Nanobody substitutions against a phage antirepressor KilAC domain

The target was a phage antirepressor KilAC domain-containing protein from Eubacteriales.

Target sequence: MNQIASSKNSLLVREVAKVISKSNGIIIGEKRLYEKLRVWGLVFKNSTEPKQFAVEKGYLETVEGTRETSTGVFTYRTTRVTGKGQEYILKRLLKEEEEQLSMLS

Starting nanobody, numbered sequentially along the chain: QVQLVESGGGLVQAGDSLRLSCAASGRTDGTNIMAWFRQAPGKEREFVAAIRSITDITYYADSVRGRFTISKDNAKNTVNLRMNSLKSEDTAIYYCAALRPTDDDDDGYKIEIIYWGQGTQVTVSS

In silico complex, binder last:
Amino acid sequence: MNQIASSKNSLLVREVAKVISKSNGIIIGEKRLYEKLRVWGLVFKNSTEPKQFAVEKGYLETVEGTRETSTGVFTYRTTRVTGKGQEYILKRLLKEEEEQLSMLS
Amino acid sequence: QVQLVESGGGLVQAGDSLRLSCAASGRTDGTNIMAWFRQAPGKEREFVAAIRSITDITYYADSVRGRFTISKDNAKNTVNLRMNSLKSEDTAIYYCAALRPTDDDDDGYKIEIIYWGQGTQVTVSS
Repeated sequence: MNQIASSKNSLLVREVAKVISKSNGIIIGEKRLYEKLRVWGLVFKNSTEPKQFAVEKGYLETVEGTRETSTGVFTYRTTRVTGKGQEYILKRLLKEEEEQLSMLS
Repeated sequence: QVQLVESGGGLVQAGDSLRLSCAASGRTDGTNIMAWFRQAPGKEREFVAAIRSITDITYYADSVRGRFTISKDNAKNTVNLRMNSLKSEDTAIYYCAALRPTDDDDDGYKIEIIYWGQGTQVTVSS
């Protein structure tokens, strides 16, 4: 199982981590990928919320939803990675891998 | 456990081409990157080229980019380094290596060298 395409081009960050690991052999989990998104300035610190730059560049998007319970209506927001964002993430990860390889001895 | 055996080294003249091969045997254990390193006399071992075992993604040190080509033959379980336009500064012992990328909770993403071959000498005379 290589990818999830129910919303066509966008994936959850967790799904991107799985796709990258499976198809490229770069071992990275959801937690580590979010940490990189924060370091790269695409997501706010201590958050899963995309920064405006990432949304404007078309890398990340937020999907809103509501959930009704017996005690009220809850609003939630889910971060998704666009096709352009997936390509950007892969490119950044490969560049970092190249840098690590160059420093090995 | 994986065993790596290099071959194809020798003495050549500057401008010549040479092809190194690395045969891998044994069980894989998450070593998803195969690489060539080299060590010239009196110098530290340095990265030359790498290729991922699942895809055709390749990496090259700047000193060899455009002259060397790394490739793999999955049927023979070999990794090859074609070296063109050799220079005297390419003289070194060339080592094949198997590398394992990991994502450690404490240290983050790392690439570890897990297995080394014994090396093959390449000497380029002027």

All structures were modeled, and every effect on binding was predicted from them rather than measured.

The first mutant changed Ile54 to Trp, Tyr59 to Asn and Lys110 to Leu, and in predicted binding it was a large step backward from the starting template. No reliable pose emerged. Ile54 and Lys110 had only grazed the target, whereas Tyr59 in CDR2 had lain against target Leu94, Glu97, Glu98 and Leu101 and hydrogen-bonded to Glu97. Losing that ring was the likeliest cause, though it was not tested alone.

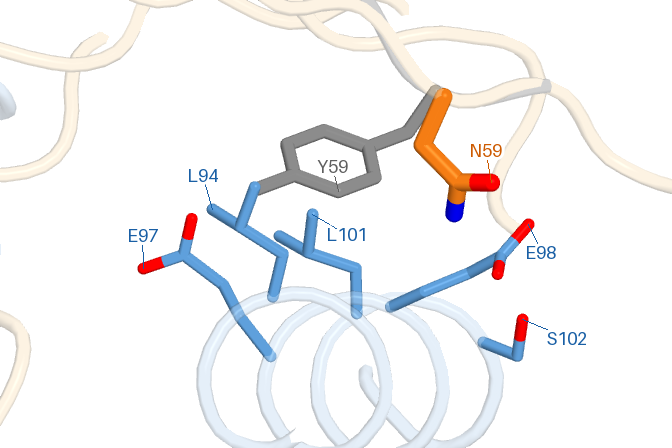
Tyr59 to Asn, overlaid on the earlier pose near target Leu94, Glu97, Glu98 and Leu101, with the old side chain gray, the new one orange and target residues blue. These views use one predicted model apiece and draw its polar contacts as dashes; the description keeps to bonds found in a majority of the models.

With Ile33 to Leu, Tyr109 to Val and Ile111 to Leu, computed binding stayed flat. In CDR3, Val109 lost the tyrosine's packing on target Ile26 and Gln100 and its hydrogen bond to Glu97. Leu111 traded target Leu104 for Gln100, perhaps compensating, while Leu33 remained peripheral.

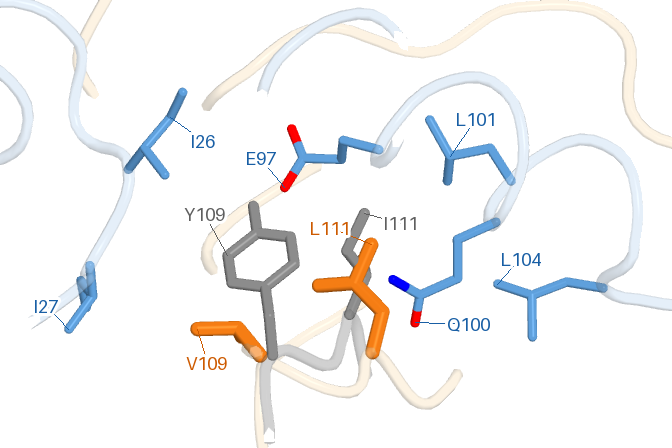
Ile111 to Leu and Tyr109 to Val near target Ile26, Glu97, Gln100 and Leu104.

The mutant carrying Thr102 to Val and Asp104 to Trp had about the same predicted affinity as the template. Val102 made no lasting contact. Trp104 kept a backbone hydrogen bond to target Arg32 and spread over Ile28, Arg32, Lys36 and Leu93, but the added contact brought no evident benefit.

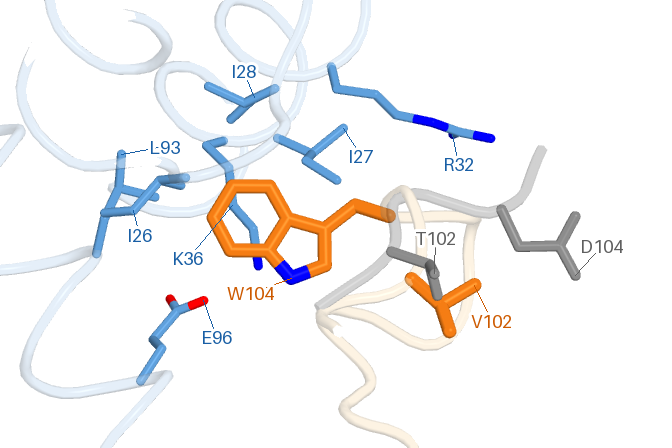
Asp104 to Trp and Thr102 to Val near target Ile28, Arg32, Lys36 and Leu93, with the old binder overlaid on the new pose.

For Arg52 to Lys with Thr102 to Tyr, predicted binding rose sharply, and this mutant became the template. Lys52 in CDR2 kept the salt bridge to target Glu97 and the hydrogen bond to the Asn24 backbone, but let go of Gly25 and Ile26. Tyr102, like the threonine, only brushed target Ile27, although binder Pro101 now rested against that residue. The smaller lysine may have let the target's loop settle better, but the contacts did not explain so large a gain.

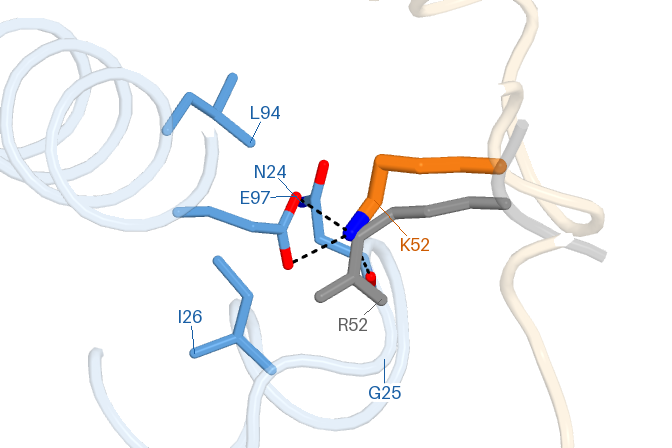
Arg52 to Lys near target Asn24, Gly25, Ile26 and Glu97.

Modeled binding with Ile33 to Leu, Ile54 to Lys and Asp106 to Ser seemed stronger than the template's, and all three were carried forward. Leu33 in CDR1 packed against target Glu97, which isoleucine had only skimmed. Lys54 replaced glancing contacts with a hydrogen bond to the target's Lys22 backbone, and Ser106 stayed marginal. No single substitution could be credited.

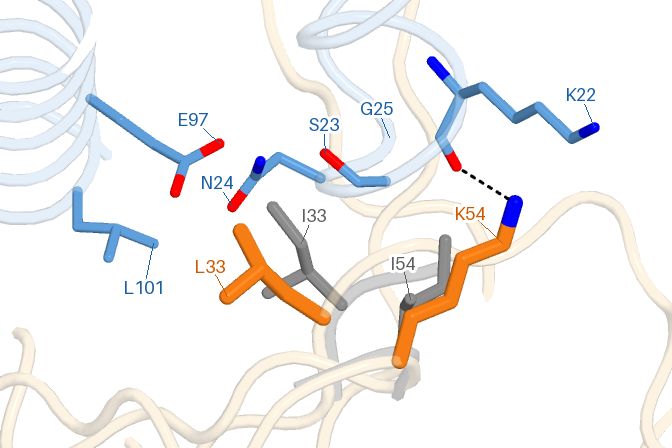
Ile54 to Lys and Ile33 to Leu near target Lys22, Ser23 and Glu97.

In terms of predicted binding, Lys52 to Arg with Asp107 to Gly fell far behind the template. Arg52 still paired with target Glu97 and reached Gly25 again, but lacked the lysine's packing on Asn24 and Leu94. Nearby, binder Lys54 and Tyr59 lost hydrogen bonds to the target backbone. Gly107 made little contact, so suspicion fell on the bulkier arginine disturbing CDR2.

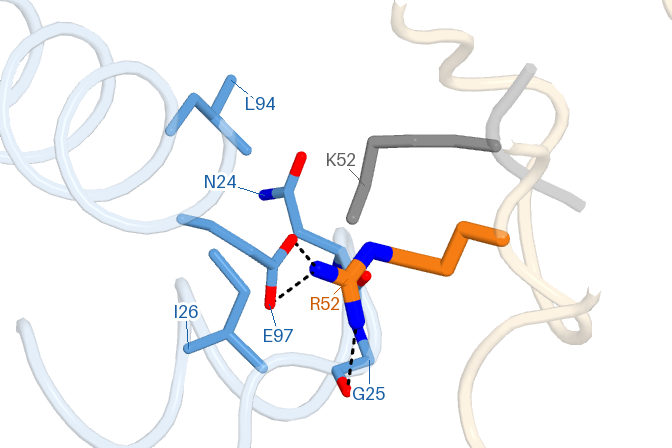
Lys52 to Arg near target Asn24, Gly25, Leu94 and Glu97.

When Lys52 to Arg was applied with Asp103 to Ile and Tyr109 to Leu, expected binding went down. Arg52 again lacked the packing on target Asn24 and Leu94, and binder Tyr59 lost its bond to the Leu94 backbone. Ile103 exchanged a salt bridge with target Arg32 for packing on Ile28 and Arg32. Leu109 left target Ile26 and Ile27 and lay along Glu96, Glu97 and Gln100.

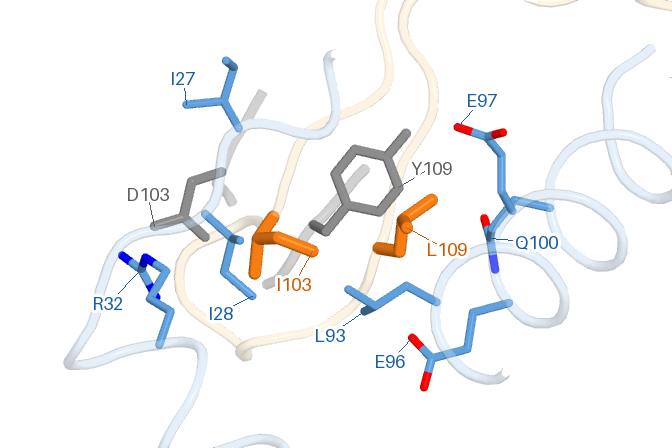
Tyr109 to Leu and Asp103 to Ile near target Ile28, Arg32, Glu96 and Gln100, with the old binder overlaid on the new pose.

Combining Asp103 to Ile, Asp107 to Gly and Tyr109 to Leu gave higher predicted affinity, and this mutant became the template. Ile103 nestled against target Ile26, Ile28 and Arg32, and its backbone hydrogen-bonded to Ile27 and Arg32. Gly107 added a backbone bond to target Lys36, and Leu109 covered Leu93, Glu96, Glu97 and Gln100. Aliphatic side chains apparently suited this hydrophobic patch. Each substitution had already appeared in a weaker mutant alongside Arg52, further implicating the arginine.

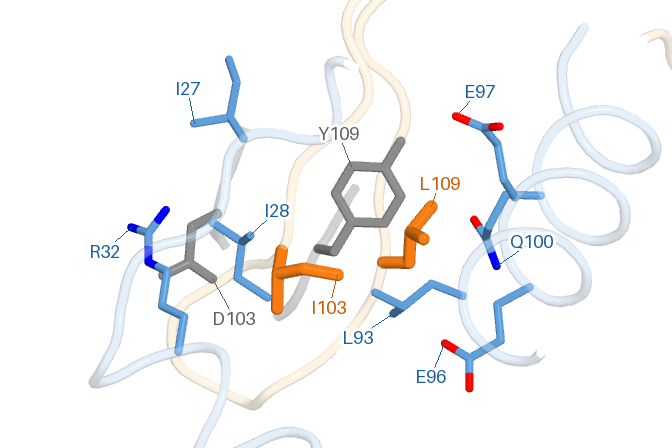
Tyr109 to Leu and Asp103 to Ile near target Ile28, Arg32, Leu93 and Glu96, with the old binder overlaid on the new pose.

With Asp105 to Asn and Ile113 to Asp, computed binding stayed put. The salt bridge from binder position 105 to target Arg32 became a hydrogen bond, and position 113 lost its contact with target Leu104. Neither original interaction appeared essential.

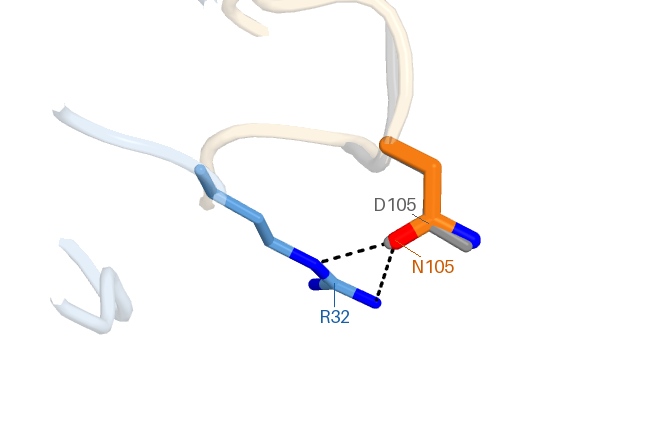
Asp105 to Asn beside target Arg32.

Predicted binding strength for Pro101 to Asp, Ile103 to Phe and Leu109 to Phe was far below the template's. Pro101 had packed on target Ile26 and Glu97 and bonded backbone to backbone with Ile27, whereas Asp101 placed a negative charge near Glu97. Phe103 lost the isoleucine's backbone bonds, and Phe109 no longer reached target Leu93. Charge repulsion and ill-fitting rings could both have contributed.

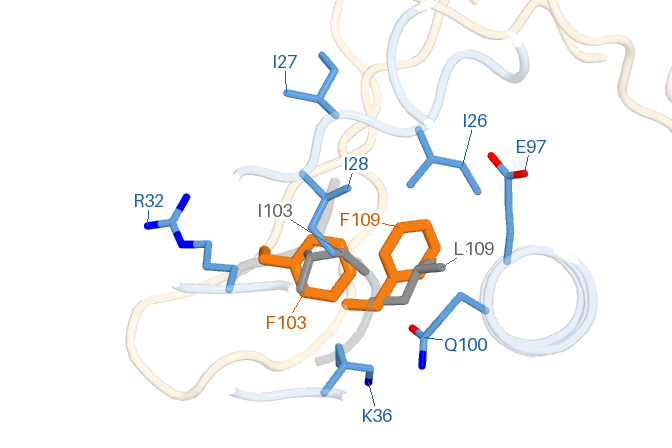
Ile103 to Phe and Leu109 to Phe near target Ile26, Ile28, Arg32 and Glu97.

In modeled binding, Pro101 to Arg, Gly107 to Val and Leu109 to Ile together were a large step backward. Arg101 formed a salt bridge with target Glu97 but lost the backbone pairing with Ile27. Val107 dropped the bond to target Lys36, and Ile109 had none of the leucine's packing. Both residues branch close to the backbone and may have distorted CDR3, at a cost the complementary charge did not repay.

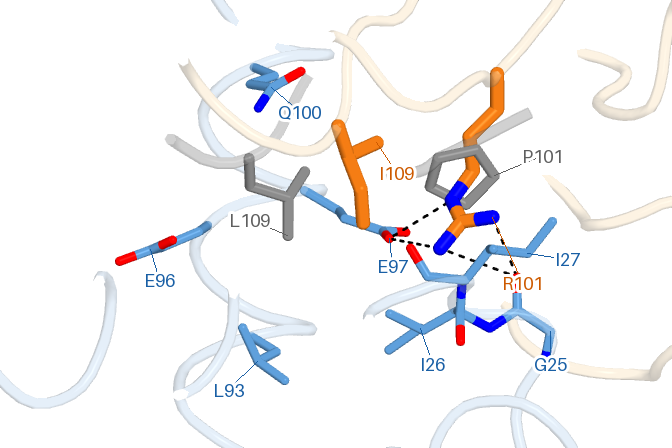
Pro101 to Arg and Leu109 to Ile near target Ile26, Ile27, Leu93 and Glu97.

When Asn32 to His and Ser106 to Gln were applied, predicted binding held steady. His32 in CDR1 lost the asparagine's packing and hydrogen bond at target Gly25, which suggested they mattered little. Gln106, like serine, only skimmed target Glu35 and Val39.

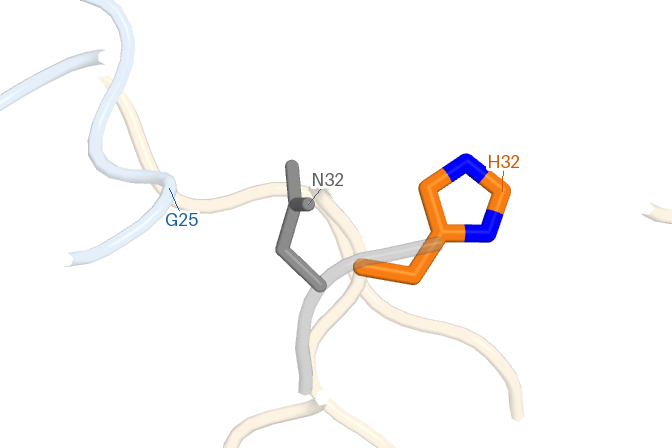
Asn32 to His beside target Gly25.

The mutant with Lys52 to Arg, Lys54 to Ile and Ile103 to Asp had much lower computed affinity than the template. Arg52 once more lacked the packing on target Leu94, and Ile54 lost the bond to Lys22. Asp103 regained its salt bridge with target Arg32 but gave up Ile26, Ile27 and Ile28, probably a poor exchange.

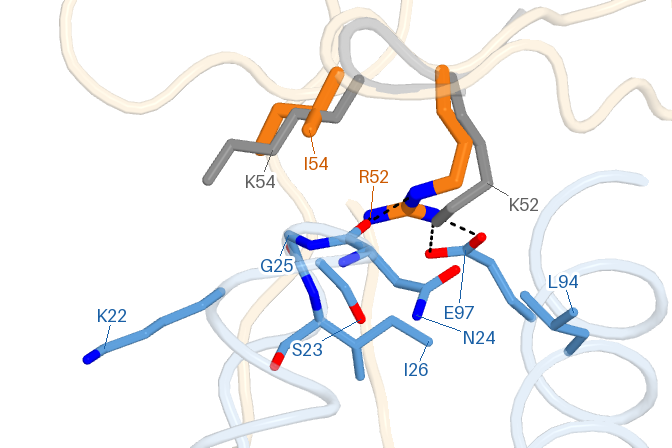
Lys52 to Arg and Lys54 to Ile near target Lys22, Asn24, Leu94 and Glu97.

For Lys54 to Ile with Ile111 to Val, expected binding was essentially unchanged. Ile54 packed on target Ser23 instead of bonding to Lys22, and the shorter Val111 kept target Gln100 and Leu104 while losing Leu101. This pointed to positions 52 and 103 as the source of the preceding loss.

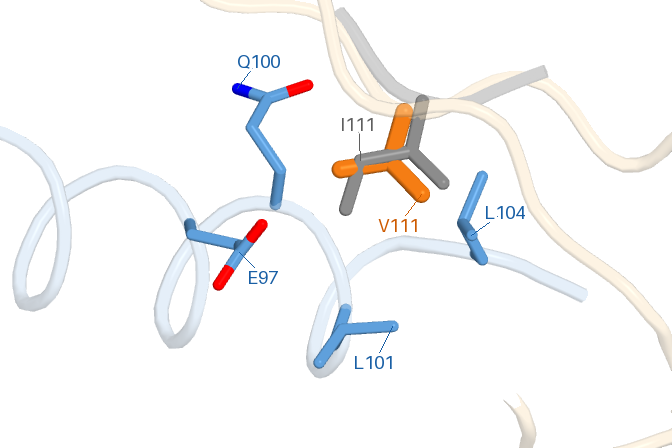
Ile111 to Val near target Gln100, Leu101 and Leu104.

Modeled binding for Pro101 to Ala, Asp104 to Thr and Ser106 to Ile seemed weaker than for the template. Ala101 preserved the backbone pairing with target Ile27 but not the packing on Ile26 and Glu97. Binder positions 104 and 106 remained marginal, so the missing proline ring was the probable cause.

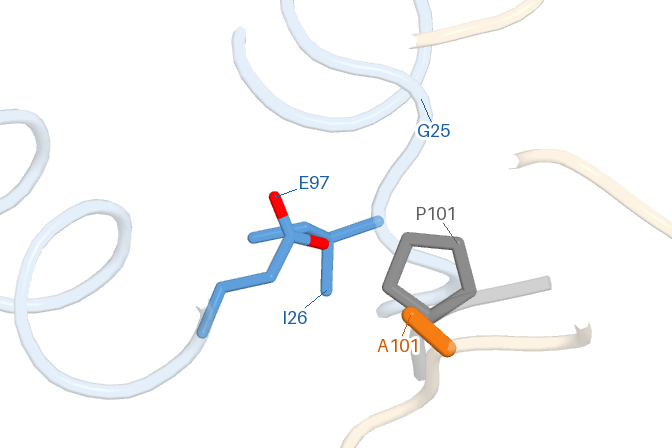
Pro101 to Ala near target Ile26 and Glu97.

In predicted binding, Leu33 to Tyr with Pro101 to Ile was a major setback. Tyr33 hydrogen-bonded to target Glu97, while binder Tyr59 lost its hold on that residue. Ile101 packed on target Glu97 and Leu101 but abandoned Ile26 and the Ile27 backbone. The larger side chains may have crowded the space around Glu97.

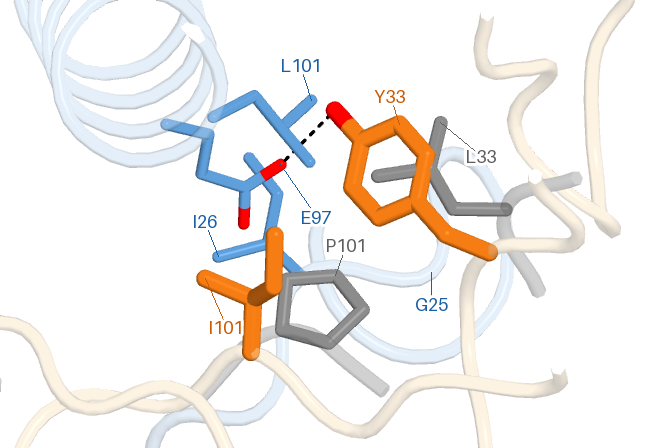
Pro101 to Ile and Leu33 to Tyr near target Ile26, Glu97 and Leu101.

With Lys54 to Thr and Ser106 to Tyr, computed binding stayed flat. Thr54 bonded to the target backbone at Ser23 instead of Lys22, and even a tyrosine at 106 made only slight contact with target Glu35 and Val39.

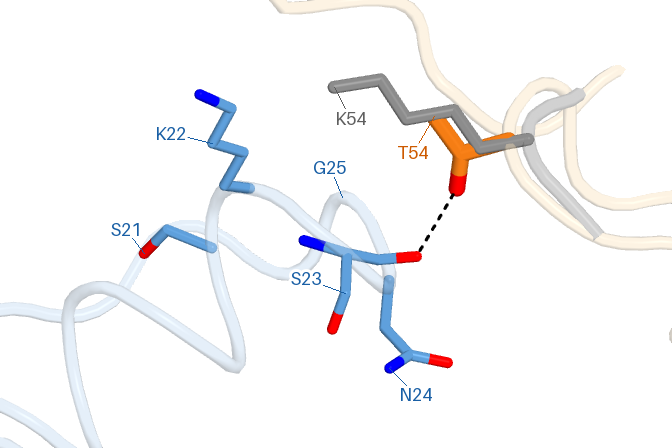
Lys54 to Thr near target Lys22 and Ser23.

The best design was the last template, predicted to bind far better than the start, with a confidently modeled interface. It carried the substituted residues Leu33, Lys52, Lys54, Tyr102, Ile103, Ser106, Gly107 and Leu109.

Final sequence: QVQLVESGGGLVQAGDSLRLSCAASGRTDGTNLMAWFRQAPGKEREFVAAIKSKTDITYYADSVRGRFTISKDNAKNTVNLRMNSLKSEDTAIYYCAALRPYIDDSGGLKIEIIYWGQGTQVTVSS

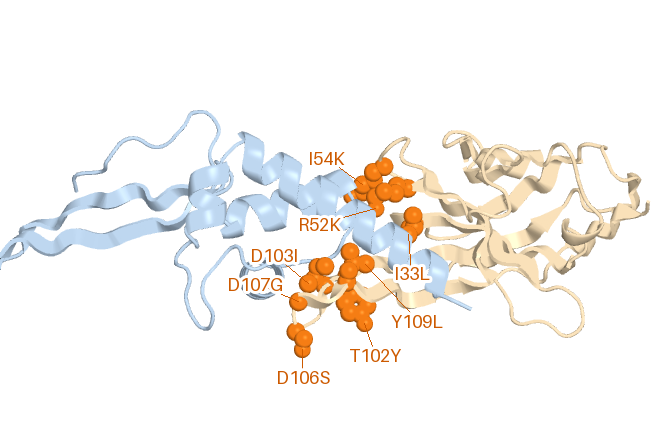
The final complex, with the target pale blue, the binder pale orange and side chains differing from the start as orange spheres.

The predictions favored a binder that gripped both the target's Asn24 to Ile28 stretch and its Leu93 to Leu101 helix face. Around target Glu97, they favored lysine at binder position 52, tyrosine at 59 and leucine at 33. In CDR3, they favored Pro101 and Ile103 pairing with the target's Ile27 backbone and covering the neighboring isoleucines, a flexible Gly107, and Leu109 along the helix. Framework Phe37 and Phe47 covered target Leu104 and Leu101, and Arg65 paired with Glu98, though these were never varied.

Binder positions 32, 54, 104, 105, 106, 111 and 113 tolerated at least some change. Although substitutions were always tested in combination, the predictions argued against arginine at 52, any of the tested replacements for Pro101, removing the ring at 59, and adding bulky rings at 33 or 103. Overall, they favored close packing and backbone pairing over extra salt bridges.